Client: The target is UPF0102 protein COT89_01865 from Candidatus Colwellbacteria.

Target sequence: MSKHIGLGRLGENIAVHYLEKEGHRIIERNYRKRYGELDVVALAPDKTLVFVEVKTVSGPEPRIAGEDQMTTSKLKKLRRMAEIYANNEKDLSNRSWRIDLITITTEGKEARVRHYKNI

Starting nanobody, numbered sequentially like the target: DVQLVESGGGVVQPGGSLRLSCVASGYSISSFNMGWYRQAPGKEREKVAHIFRDGETLYADSAKGRFTISRDESKNTVYLQMNSLRPEDTAAYYCRALDIRLNIDYWGQGTLVTVSS

Consultant: All structures and binding changes here are computed, not measured.

Client: Is replacing Asp54 with Leu and Tyr59 with Arg favourable or unfavourable for binding?

Consultant: Unfavourable, as predicted. In the binder's CDR2, Asp54 forms a salt bridge with target Arg25, which leucine cannot do, and the Tyr59 backbone hydrogen-bonds to target Asp91. The candidate has no reliable placement, so its new contacts are unknown. The starting nanobody remains the working design.

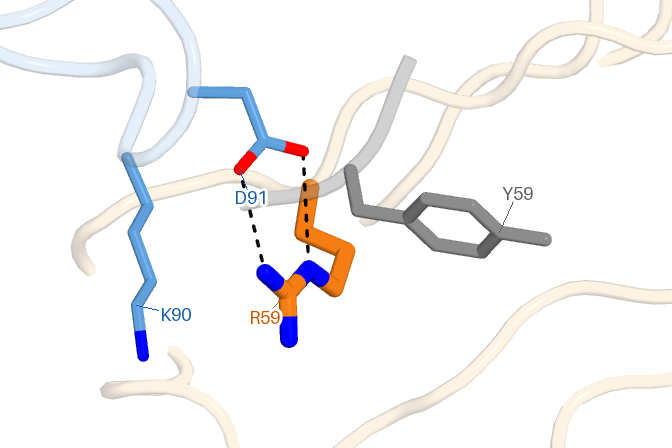
Tyr59 to Arg near target Lys90 and Asp91, with the old side chain gray, the new one orange and target residues blue. Dashes in these pictures mark polar contacts in a single prediction; a bond that most other predictions lack is treated as absent in the text.

Client: Will Asn33 to Phe with Ile100 to Gln bind the target worse?

Consultant: Yes, it is expected to. Asn33 in CDR1 hydrogen-bonds to the backbone of target Ile26, while Ile100 in CDR3 rests against that residue and makes a backbone hydrogen bond to target Arg29. The candidate docks differently: Phe33 grazes target Leu75, and Gln100 bonds to the backbone of target Asp68 and meets Gln69 and Leu101. Swapping polar and greasy character at these positions may undo the original fit.

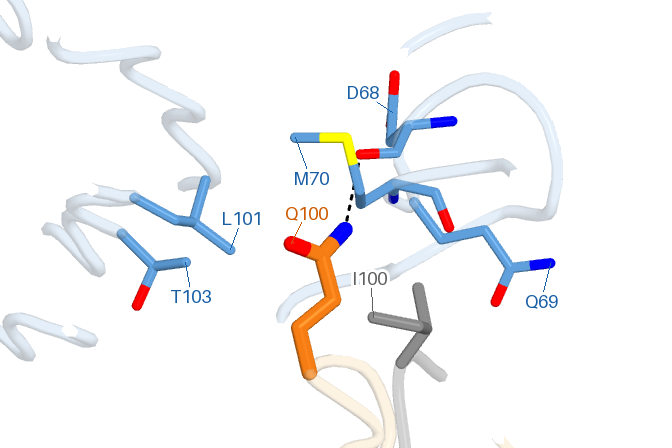
Ile100 to Gln with target Asp68, Gln69 and Leu101.

Client: Does Leu58 to Arg with Tyr59 to Phe make a stronger binder than the working design?

Consultant: No, a much weaker one in the prediction, with no dependable docking. Leu58 in CDR2 lies against target Leu43 and Leu92, a hydrophobic patch that probably suits a charge poorly. Phe59 retains the backbone that bonds to target Asp91, though the two effects cannot be separated.

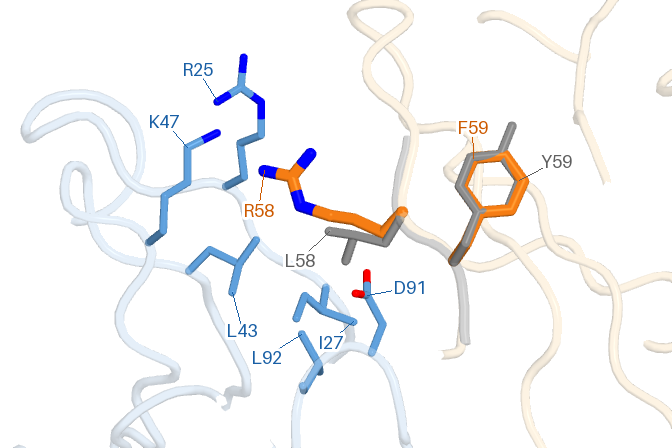
Leu58 to Arg and Tyr59 to Phe near target Leu43, Asp91 and Leu92.

Client: After Glu56 to Val, Ile100 to Pro and Leu102 to Met, how well does it bind?

Consultant: Probably far less well; the modelled complex is uncertain. Valine gives up the salt bridge from Glu56 in CDR2 to target Lys47. Proline restricts the CDR3 backbone and lacks an amide hydrogen, which could disturb the bond to target Arg29. Leu102 only brushes target Arg9.

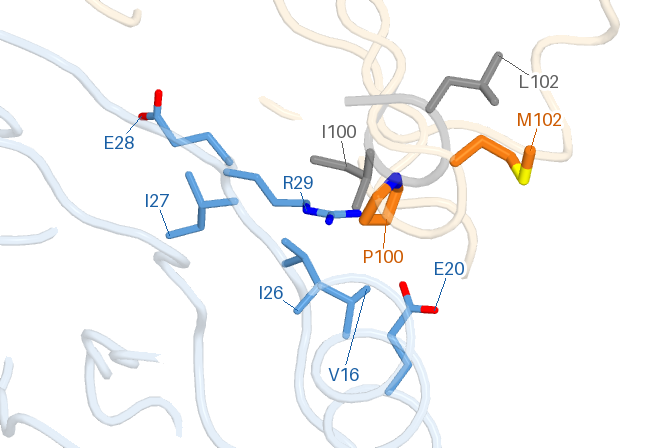
Ile100 to Pro and Leu102 to Met near target Ile26, Glu28 and Arg29.

Client: Gain, loss or no change from Asn33 to Ser, Asp54 to Ile and Asn103 to Thr?

Consultant: A large predicted loss, without a credible placement. Isoleucine cannot pair with target Arg25. Serine and threonine may be too short to keep the hydrogen bonds from Asn33 to target Ile26 and from Asn103, in CDR3, to target Asn30.

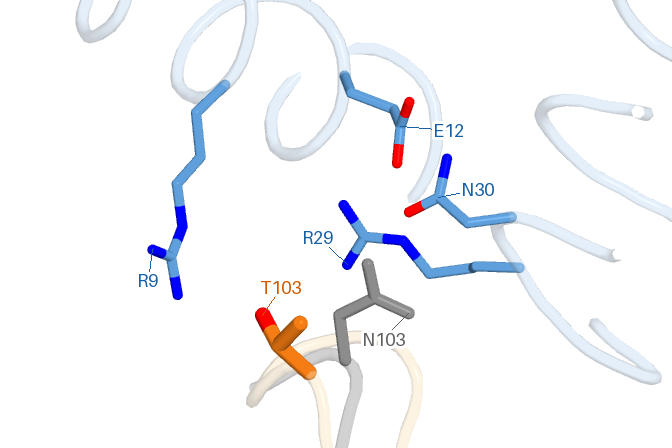
Asn103 to Thr near target Arg29 and Asn30.

Client: Are His50 to Phe, Tyr59 to Lys and Ile100 to Trp favourable together?

Consultant: Strongly unfavourable, by prediction, and the docking is unresolved. His50 in CDR2 hardly reaches target Ile27, and Tyr59 bonds through its backbone. Tryptophan may be too bulky where Ile100 fits against target Ile26, but that is only an inference.

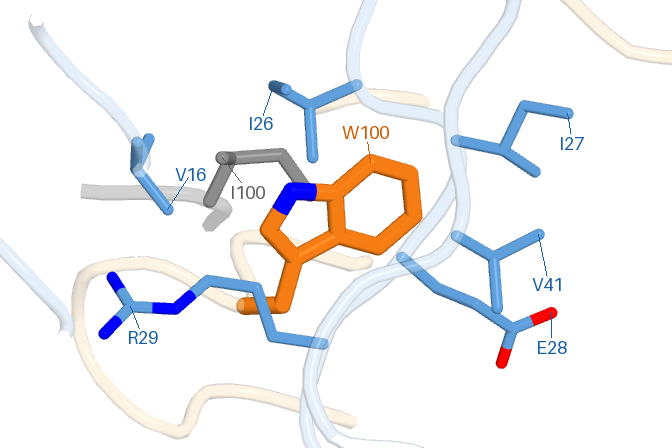
Ile100 to Trp near target Ile26, Ile27 and Arg29.

Client: Is Tyr59 to Asn with Asn103 to Asp going to bind worse?

Consultant: No, it is predicted to bind better and becomes the working design. Asn59 loses the bond to target Asp91 and only skims it. Asp103 keeps Asn103's contact with target Arg29 and hydrogen bond to Asn30, despite the like charge of target Glu12 nearby. Binder Asn33 gains a hydrogen bond to the backbone of target Ile27, and the binder's Arg101 backbone gains one to target Arg29. Closer seating along this strand may explain the gain.

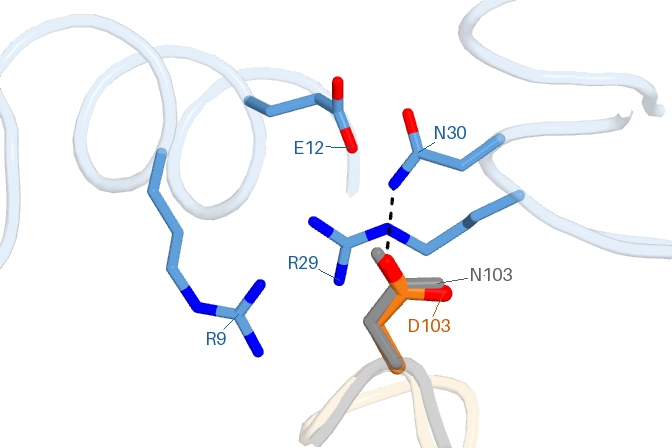
Asn103 to Asp with target Glu12, Arg29 and Asn30.

Client: Is Asn33 to Asp with Arg101 to Ser stronger than the working design?

Consultant: No, it is computed to be far weaker, with no trustworthy placement. Asn33 now bonds to the backbone of both target Ile26 and Ile27. Aspartate has a similar shape but cannot donate side-chain hydrogen bonds, which may matter here. Losing Arg101's side chain could also alter the CDR3 loop beside target Arg29.

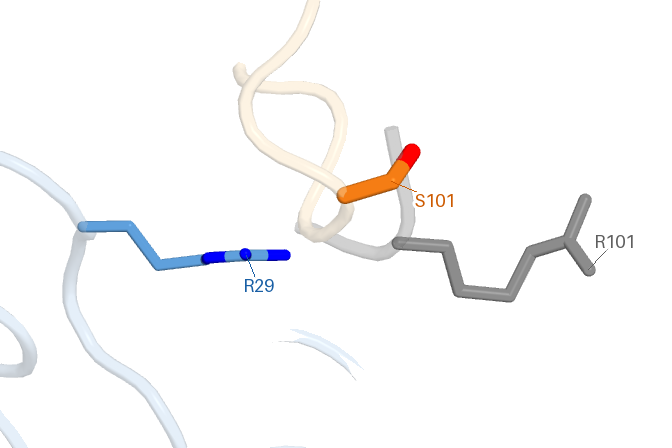
Arg101 to Ser near target Arg29.

Client: How well does it bind after Ile100 to Thr and Asp103 to Gln?

Consultant: Probably much less well, and no clear binding arrangement emerges. Threonine offers target Ile26 less hydrophobic surface than isoleucine does. Glutamine removes the repulsion with target Glu12 but changes the geometry at target Asn30. Either replacement could be responsible.

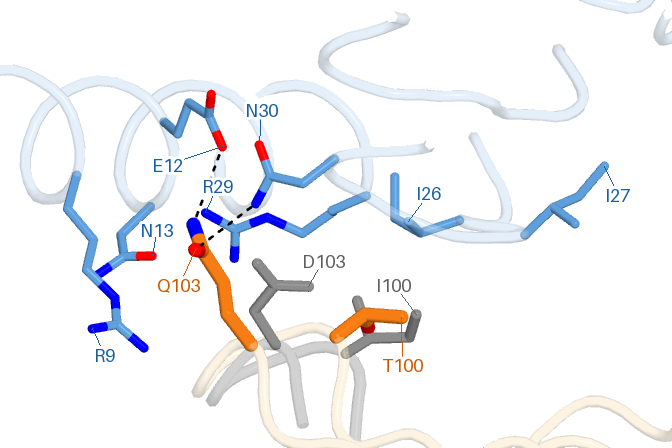
Asp103 to Gln and Ile100 to Thr near target Glu12, Ile26 and Asn30.

Client: Gain, loss or no change from Leu58 to Trp and Asp103 to Glu?

Consultant: A large loss is expected, with the docking left in doubt. Tryptophan is hydrophobic but may overfill Leu58's place against target Leu43. Glutamate's longer side chain could bring its negative charge closer to target Glu12.

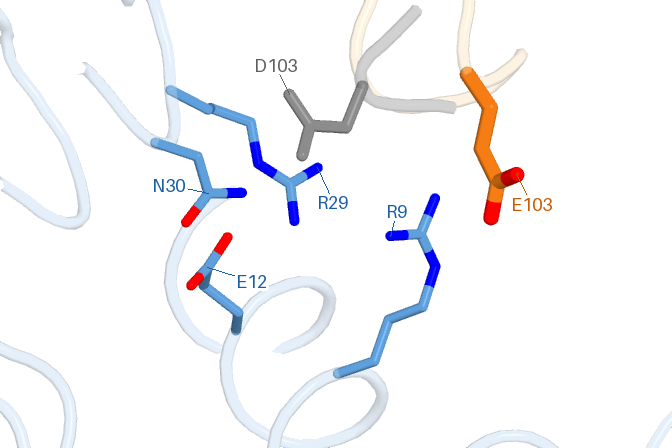
Asp103 to Glu near target Glu12, Arg29 and Asn30.

Client: Do Phe52 to Tyr, Asp54 to Tyr and Leu102 to Arg favour or disfavour binding?

Consultant: They are predicted to disfavour it heavily, leaving no settled placement. Phe52 in CDR2 nestles against target Arg25, Ile27 and Leu43, where an added hydroxyl may not fit. Tyr54 forfeits the salt bridge to target Arg25, and Arg102 could put a positive charge near target Arg9.

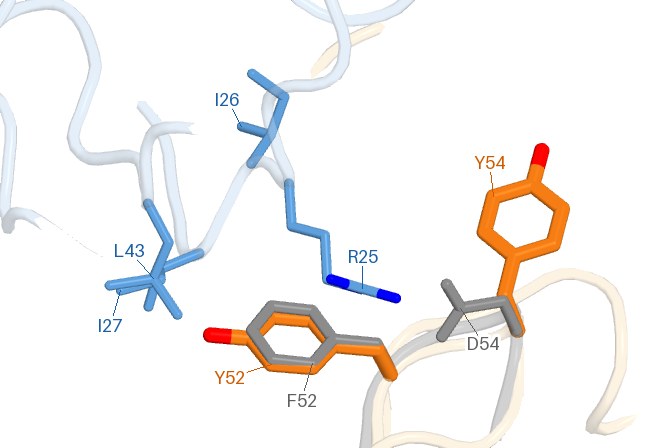
Phe52 to Tyr and Asp54 to Tyr near target Arg25, Ile27 and Leu43.

Client: Will Asn33 to Thr with Asp103 to Glu bind worse?

Consultant: Yes, worse in the prediction, and in a different orientation. Thr33 has no lasting target contact, whereas Asn33 bonds to target Ile26 and Ile27. Glu103 leaves target Arg29 and Asn30 and forms salt bridges with target Arg112 and Arg114. Those new charge pairs apparently do not make up for the original interface.

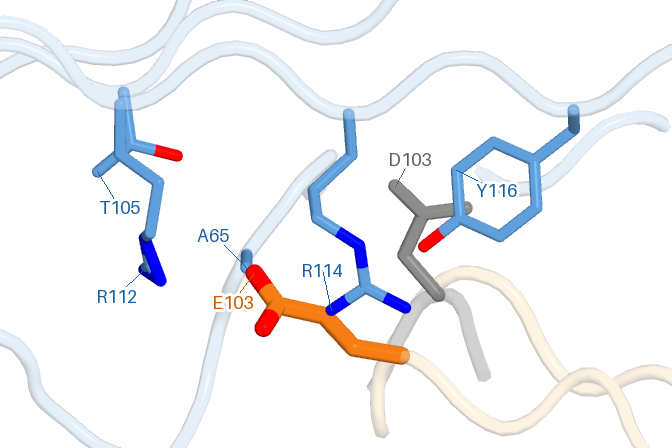
Asp103 to Glu with target Arg112 and Arg114.

Client: Does Asp54 to Gly with Arg96 to Tyr give a stronger binder?

Consultant: No, the expected binding is far weaker and the placement unreliable. Two charge pairs are removed at once: Asp54 with target Arg25, and Arg96 in CDR3 with target Glu28. That suggests at least one matters, without showing which.

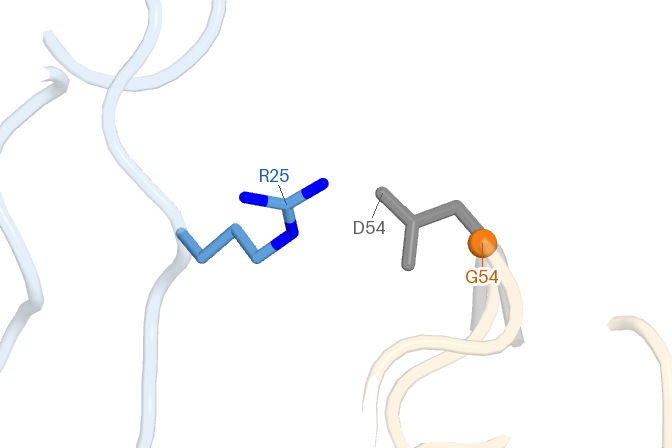
Asp54 to Gly near target Arg25.

Client: After Phe52 to Lys and Arg53 to Phe, how well does it bind?

Consultant: Probably far less well, with no convincing modelled complex. Lysine replaces the ring against target Ile27 and Leu43 with a positive charge beside target Arg25. Phenylalanine cannot keep the salt bridge from Arg53 in CDR2 to target Glu20. Both look like chemical mismatches.

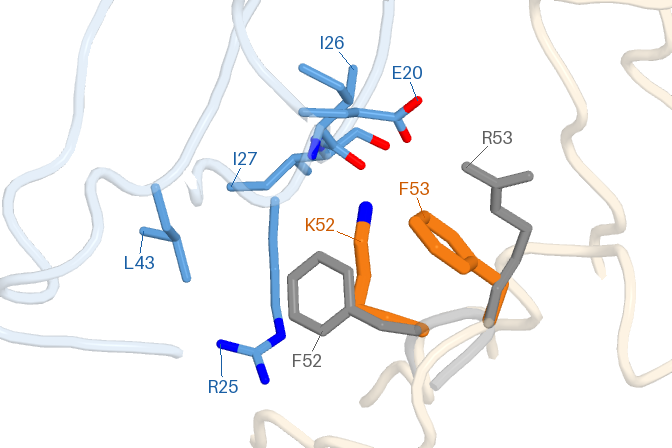
Phe52 to Lys and Arg53 to Phe near target Glu20, Arg25 and Ile27.

Client: Gain, loss or no change from Glu56 to Tyr, Leu98 to Ile and Asp103 to Arg?

Consultant: A predicted gain, and all three enter the working design. Tyr56 gives up Glu56's salt bridges to target Arg25 and Lys47, but lies against both and hydrogen-bonds to that lysine. Ile98 in CDR3 keeps Leu98's contact with target Glu28, which binder Ile100 now touches too.

Arg103 turns the repulsion with target Glu12 into a salt bridge, keeps the bond to Asn30 and rests against Arg9 and Arg29. These contacts may outweigh the like charges of target Arg9, Arg29 and Arg32, though no replacement can be credited alone. The binder's framework Lys47 loses a salt bridge to target Glu28, and its Arg101 loses the bond to target Arg29.

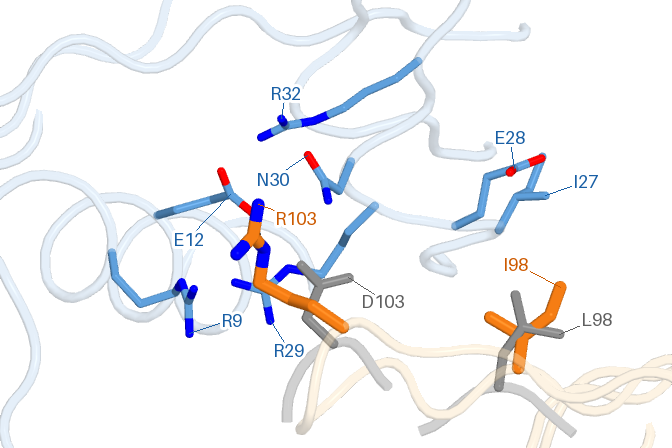
Asp103 to Arg and Leu98 to Ile with target Arg9, Glu12, Glu28 and Asn30.

Client: Is Phe32 to Leu with Asp105 to Ser favourable or unfavourable?

Consultant: Favourable, by prediction, so both are kept. Neither position, in CDR1 and CDR3 respectively, touches the target steadily before or after. Binder Leu58 regains contact with target Leu92, but the contacts do not explain how these replacements help.

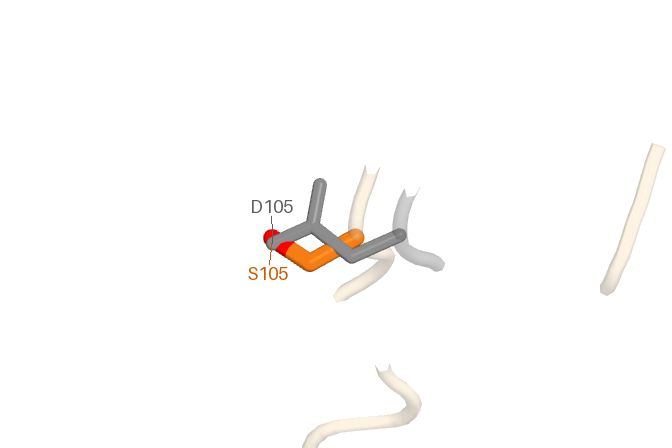
Asp105 to Ser, with no target residue close enough to be drawn.

Client: Which design is best overall?

Consultant: That last candidate, carrying Leu32, Tyr56, Asn59, Ile98, Arg103 and Ser105. It is predicted to bind far better than the start, with a confidently modelled interface.

Final sequence: DVQLVESGGGVVQPGGSLRLSCVASGYSISSLNMGWYRQAPGKEREKVAHIFRDGYTLNADSAKGRFTISRDESKNTVYLQMNSLRPEDTAAYYCRAIDIRLRISYWGQGTLVTVSS

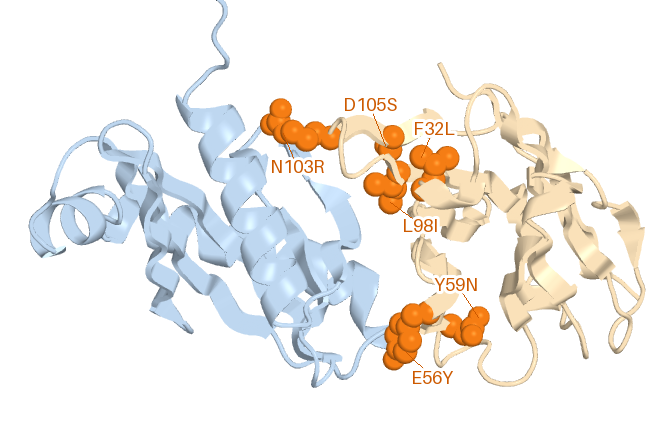
The final complex, with the target pale blue, the binder pale orange and side chains that differ from the start as orange spheres.

Client: What does this target want from a binder?

Consultant: The predictions favour a close fit along target Arg25 to Asn30. Binder Asn33 hydrogen-bonds to the backbone there, while hydrophobic Phe52, Ile98 and Ile100 cover the stretch and Leu58 meets target Leu43 and Leu92. Complementary charges surround these: binder Arg53 with target Glu20, Asp54 with Arg25, Arg96 with Glu28, and framework Lys47 with Glu89. The best design also lays a tyrosine at 56 against target Arg25 and Lys47. Binder position 103 accepts asparagine, aspartate or arginine, each bonding to target Asn30, with arginine also pairing with Glu12.

The predictions argue against replacing Asn33, removing the charges at 53, 54 or 96, or putting charged, polar or bulkier residues at 52, 58 or 100. Every candidate combines replacements, so these preferences for single positions remain inferences.